# Minibinder design against MraZ

The target is the transcriptional regulator MraZ from Bacteroidota.

Target sequence: MQLLGEYDCRVDSKGRMRLPTALLDQLQQLGADEFVINRGFEKYLTLYPKSIWEGITRDINRLNVYDKQHREFLRYFFRGAQPVVLDSAGRILVNKRLLDYAGIAKDVILSAVNDRIEIWDKAEYERQLEQEPEDFSDIAQAVMGNRPLGQVTDDTEP

Starting binder: SEELEAIAKSKEAMREFAAKQMRKIVADYNEFEKQGLITKAVSDAFIRQFGFYLFILEVFEEIMDELEEEVEEEEEQ

All structures here are computed rather than measured, so read every effect on binding as a prediction.

## Contacts around the target's Phe41 and Val113

The first mutant combines V42M and F55Y in the binder's second helix, where Val42 rests on the target's Val113 and Phe55 on its Phe41 and Phe77. It ranks worse than the starting design, which remains the incumbent. Tyr55 keeps both aromatic partners and adds a hydrogen bond to the target's Tyr76, while Met42 trades Val113 for Leu4. Losing the compact valine's fit may outweigh the new bond.

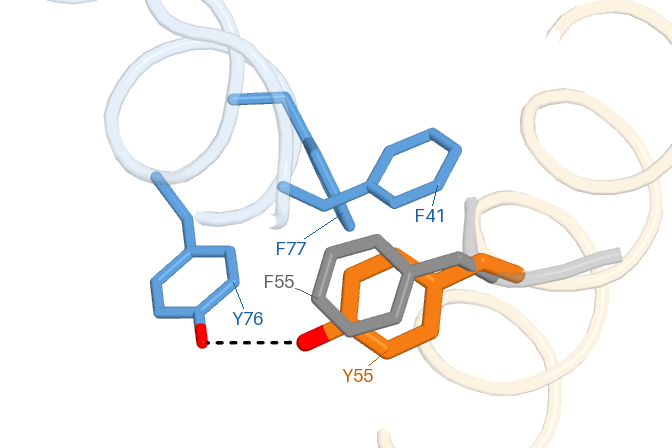
F55Y beside the target's Phe41, Tyr76 and Phe77, with the old side chain gray, the new one orange and target residues blue. Dashes in these pictures mark polar contacts in a single prediction; a bond that most other predictions lack is treated as absent in the text.

I25M and Q49W alter both helices. Ile25 touches the target's Phe136, and Gln49 lies against its Arg116 while hydrogen-bonding to Asn114 and the Val113 backbone. Predicted affinity falls. Met25 only grazes Phe136, and Trp49 replaces the glutamine's bonds with one to the target's Glu118, which loses some contact with binder Arg48. The indole may be too bulky for this polar site.

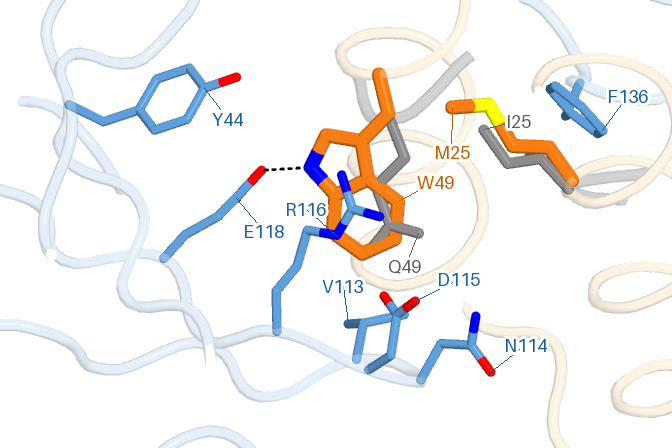
Q49W and I25M with target residues including Val113, Asn114, Glu118 and Phe136.

## The flanks near Val143, Phe136 and Tyr66

L54K and L67Y replace second-helix leucines that meet the target's Val143 and its Tyr66 and Gln69, respectively. The ranking hardly moves, so the incumbent stays. Both new residues keep those partners, lysine presumably through the hydrocarbon part of its side chain.

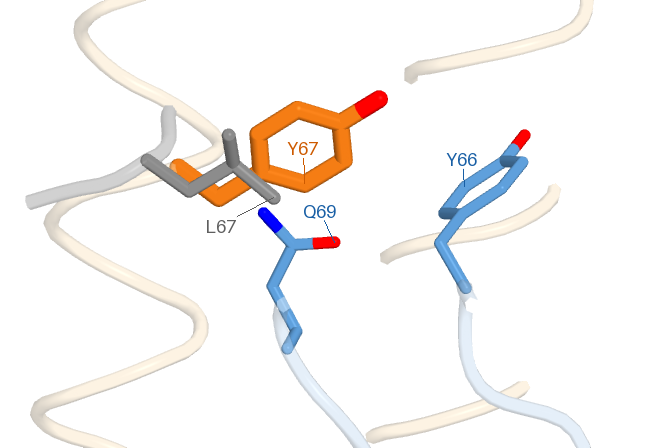
L67Y next to the target's Tyr66 and Gln69.

In the first helix, K20I and I25V change a lysine that brushes the target's Asp59 and the isoleucine on its Phe136. Predicted affinity is essentially unchanged. Ile20 finds no stable partner, but Val25 still reaches Phe136, suggesting that a smaller branched side chain suffices.

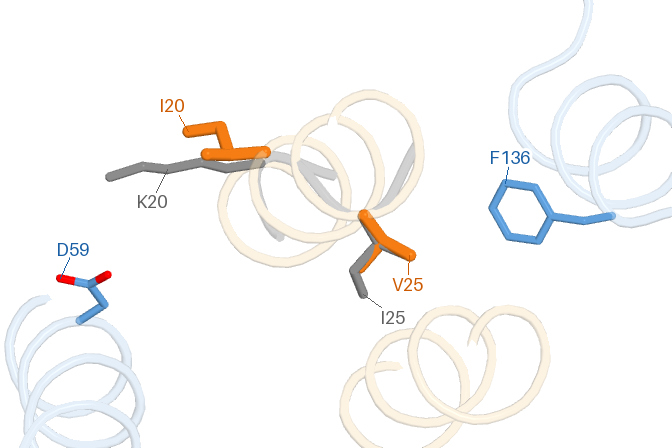
I25V and K20I with the target's Phe136 and Asp59.

The next mutant pairs A6K with L67Y; both original residues touch the target's Tyr66, and Leu67 also its Gln69. It ranks level with the incumbent. Lys6 only skims Tyr66, and Tyr67 keeps the leucine's partners, so the larger side chains seem to add little.

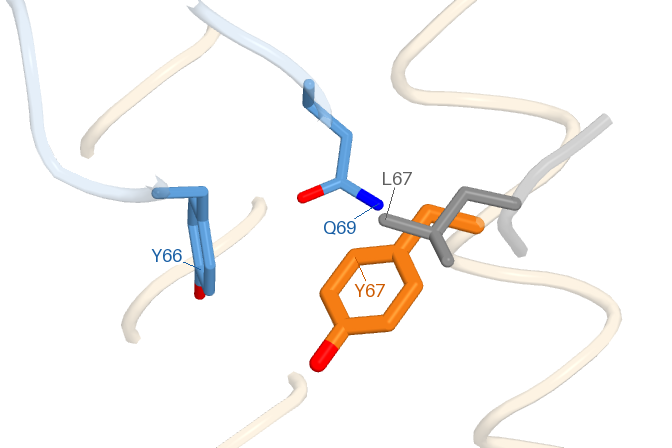
L67Y beside the target's Tyr66 and Gln69.

D28N and Y29F are conservative first-helix substitutions. Asp28 hydrogen-bonds to the target's Asn114, and Tyr29 leans on its Phe136. The pair is predicted to leave the complex about as stable as before. Asn28 retains the bond and Phe29 the ring contact, so neither the charge nor the hydroxyl appears essential.

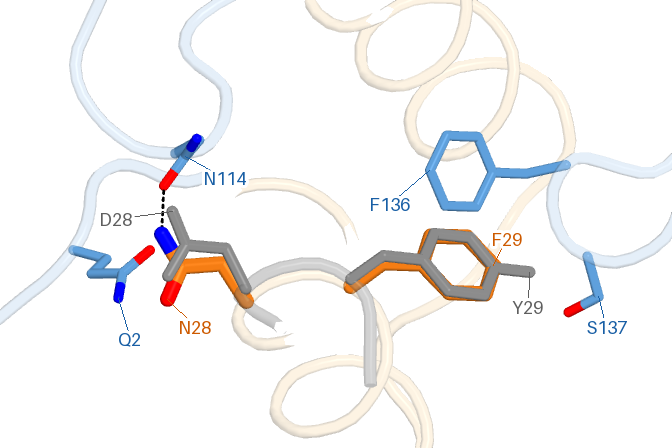
D28N and Y29F near the target's Asn114 and Phe136.

## The target's strands and neighboring helices

Q35N shortens a binder residue that grazes the target's Gln2, and V42W replaces the valine on its Val113. This mutant ranks far worse. Asn35 has no lasting contact. Trp42 spreads across the target's Leu4, Gly5, Ala112 and Val113, but binder Phe32 loses Asn114 and binder Leu37 loses Leu4. The large ring probably pushes its neighbors off the surface.

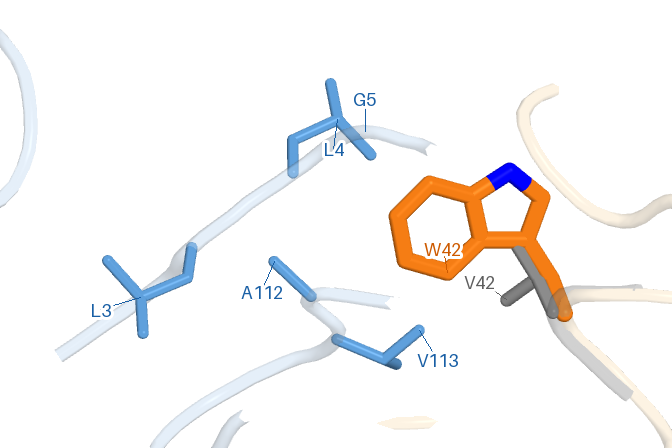
V42W against the target's Leu4, Gly5, Ala112 and Val113.

Y29V, R48A and F50Y come together. Tyr29 touches the target's Phe136, and Phe50 lies among its Phe136, Ile139, Ala140, Val143 and Met144. Arg48 forms a salt bridge with the target's Glu118, flanked by Phe41, Tyr44 and Trp120. The mutant is predicted to destabilize the complex severely. No reliable binding arrangement emerges, so the new contacts are unknown. Removing the arginine is a plausible cause, but it is not isolated.

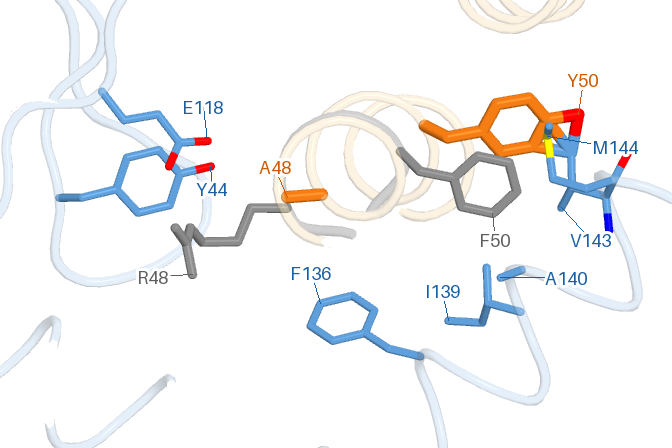
F50Y and R48A with target residues including Tyr44, Glu118, Phe136 and Met144.

K9N, A19L and L54Y affect binder residues that lightly touch the target's Asn64, brush its Met144 and Leu149, and rest on its Val143, respectively. The rank stays about the same. Asn9 has no steady partner, Leu19 remains marginal, and Tyr54 keeps Val143. With lysine also tolerated, position 54 looks permissive.

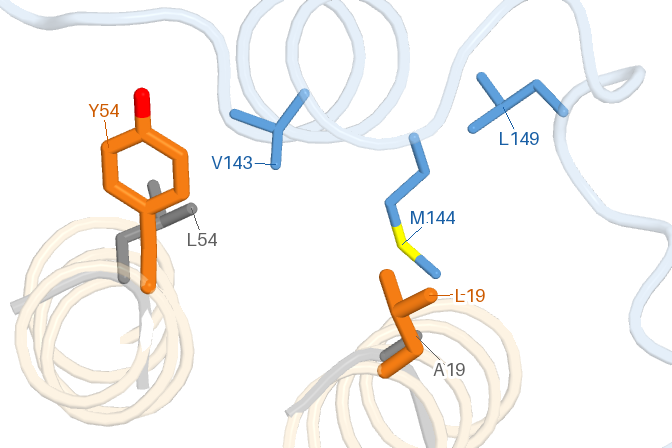
L54Y and A19L near the target's Val143, Met144 and Leu149.

E3M changes a binder residue at the fringe of the target's Tyr66, while R48E reverses the charge paired with its Glu118. Predicted affinity drops sharply. Met3 stays peripheral. Glu48 loses the salt bridge, keeps only Tyr44 of the aromatic partners, and sits near the target's Glu42, where repulsion likely adds to the damage.

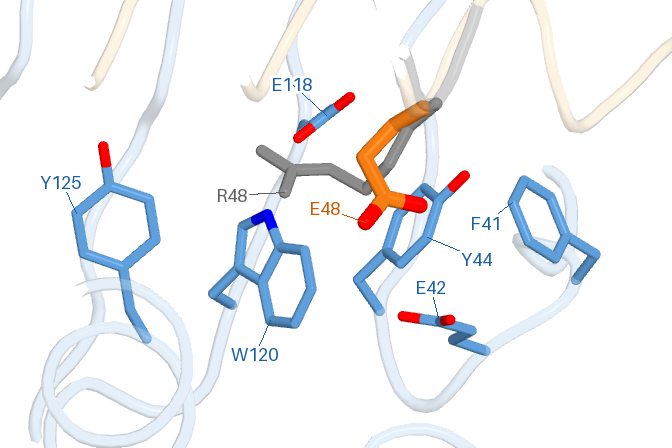
R48E among the target's Phe41, Glu42, Tyr44, Glu118 and Trp120.

A6K and A41S replace binder alanines that touch the target's Tyr66 and Glu6, respectively. No clear change in rank follows. Lys6 makes no consistent contact and Ser41 just brushes the target's Glu6 and Tyr125, suggesting that the alanine contacts contribute little.

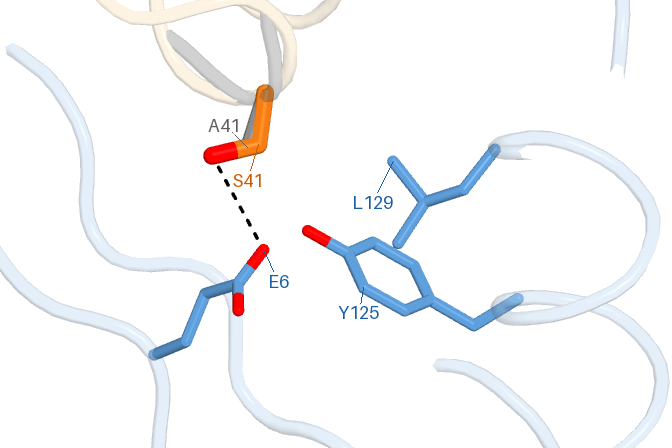
A41S near the target's Glu6, Tyr125 and Leu129.

F17L, I25Y and R48F span the interface. Phe17 covers the target's Asp59, Ile60 and Leu63, Ile25 meets its Phe136, and Arg48 pairs with its Glu118. The combination ranks worse. Leu17 loses Leu63, and Tyr25 leaves Phe136 to hydrogen-bond with the target's Arg116. Phe48 keeps the aromatic neighbors but cannot form a salt bridge. Any of these losses could matter.

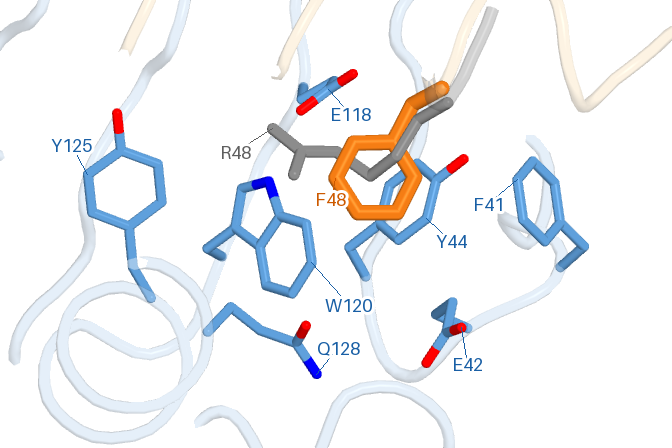
R48F with the target's Phe41, Tyr44, Glu118 and Trp120.

## The first helix opposite Gln2 and Leu63

R23Q and F32D alter an arginine lying along the target's Met144 and a ring resting on its Gln2 and Asn114. They are predicted to destabilize the complex. Gln23 preserves the Met144 contact, whereas Asp32 gives up the ring's packing for a hydrogen bond to Gln2. That makes position 32 the likelier cause.

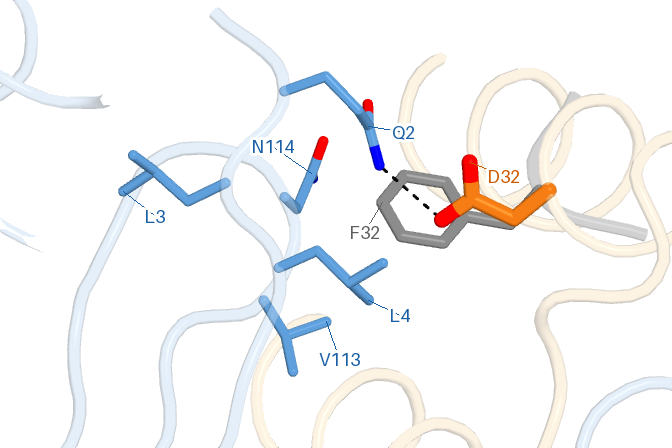
F32D beside the target's Gln2 and Asn114.

M14F and F17W enlarge two first-helix residues. Met14 contacts the target's Leu63 and Phe73, and Phe17 its Asp59, Ile60 and Leu63. Predicted affinity rises, and this mutant becomes the incumbent. Both new rings keep those partners, and Trp17 adds a hydrogen bond to Asp59. Fuller coverage of this hydrophobic patch may explain the gain, though the substitutions cannot be credited separately.

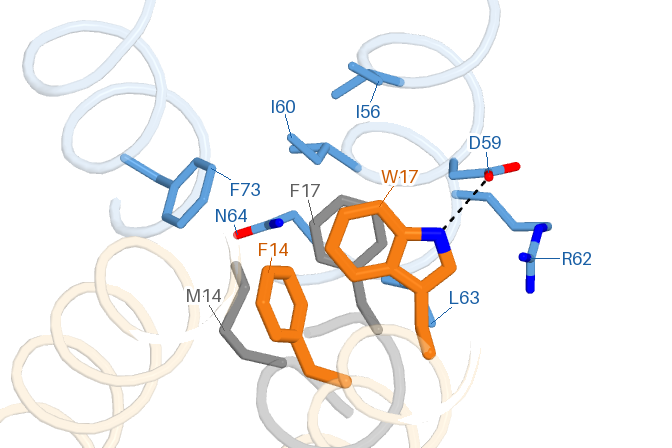
F17W and M14F against the target's Asp59, Ile60, Leu63 and Phe73.

On that background come F32Y, D44L and I56M. Phe32 sits on the target's Gln2 and Asn114, Asp44 grazes its Gln128 and Leu129, and Ile56 meets its Phe73 and Phe77. The mutant ranks better, and all three substitutions carry forward. Tyr32 adds hydrogen bonds to the target backbone at Leu3 and Asn114, while Met56 keeps both phenylalanines. Leu44 settles against the target's Leu129 and Pro133, nonpolar neighbors that probably suit it better than they suit aspartate.

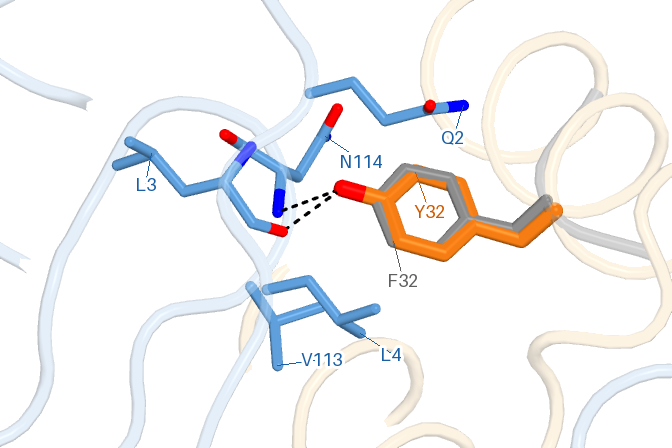
F32Y with the target's Gln2, Leu3 and Asn114.

## Positions 15, 23 and 50 and the target's C-terminal region

R15E changes a binder arginine that skims the target's Gln151, and Y32F removes the hydroxyl bonded to its Leu3 and Asn114 backbone. The result ranks alongside the incumbent, which is retained. Phe32 keeps its packing without the bonds, Glu15 touches the target's Leu149, and binder Glu61 gains a salt bridge to the target's Arg147. Either the hydroxyl matters little or these gains offset its loss.

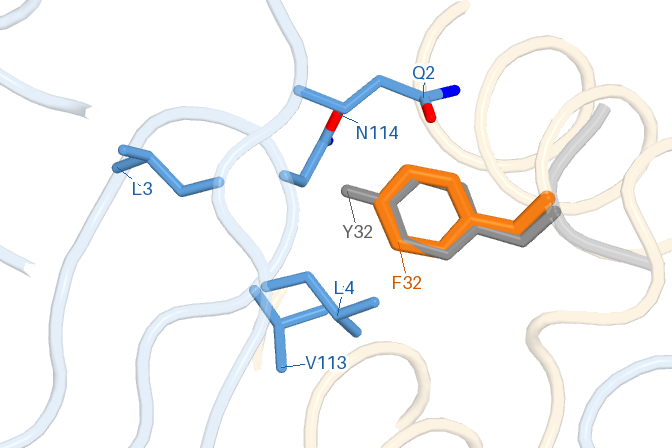
Y32F near the target's Gln2, Leu3 and Asn114.

R15D, V42D and M56L replace the arginine near the target's Gln151, the valine on its Val113 and the methionine on its Phe73 and Phe77. Predicted affinity falls. Asp15 forms a salt bridge with the target's Arg147 and Leu56 holds both rings, but Asp42 makes only faint contact with Leu4 and Val113. A charge facing those nonpolar residues is the likeliest liability.

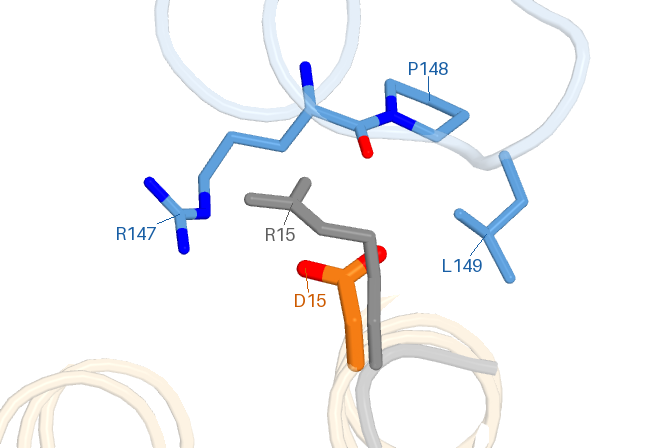
R15D beside the target's Arg147, Pro148 and Leu149.

R23T and F50Q change the arginine on the target's Met144 and the ring against its Phe136, Ala140, Val143 and Met144. The ranking is little changed, and the incumbent stands. Thr23 loses steady contact and Gln50 keeps only Met144. Binder Val26 and Tyr29 pick up Met144 and binder Leu44 picks up Phe136, a rearrangement that may compensate.

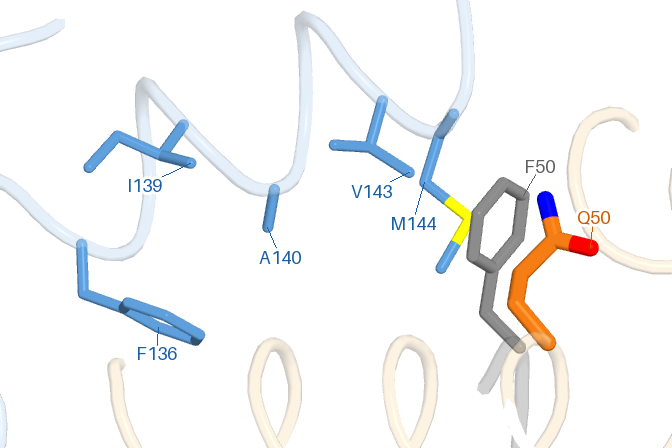
F50Q among the target's Phe136, Ile139, Ala140, Val143 and Met144.

## The resulting complex

The best design carries M14F, F17W, F32Y, D44L and I56M. It ranks better than the start, and its interface is predicted with confidence.

Final binder: SEELEAIAKSKEAFREWAAKQMRKIVADYNEYEKQGLITKAVSLAFIRQFGFYLFMLEVFEEIMDELEEEVEEEEEQ

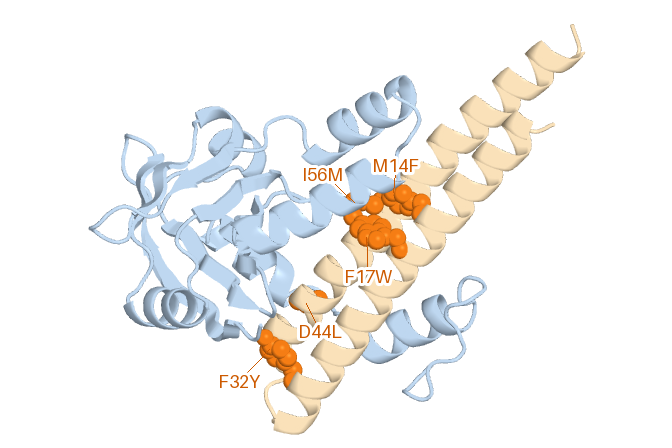
The whole final complex, with the target pale blue, the binder pale orange and side chains that differ from the start as orange spheres.

## What MraZ wants from a binder

The predictions favor arginine at binder position 48, paired with the target's Glu118 amid aromatic rings, and compact valine at 42 against its Val113. Every mutant altering either ranks worse, although each also carries other substitutions. Glutamine at 49 appears to suit the polar site at the target's Val113 and Asn114.

They also favor large aromatics at binder positions 14 and 17 over the target's Ile60 and Leu63, and phenylalanine or tyrosine at 32. Leucine at 44 and methionine at 56, adopted together, supply hydrophobic contact with the target's Leu129 and Pro133 and its Phe73 and Phe77, respectively. Binder positions 6, 54 and 67 look tolerant, and even 50 accepts glutamine in one background.

The modelled outcomes argue against bulk or negative charge at 42, acidic residues at 32 or 48, and trading a well-fitted side chain for an extra hydrogen bond.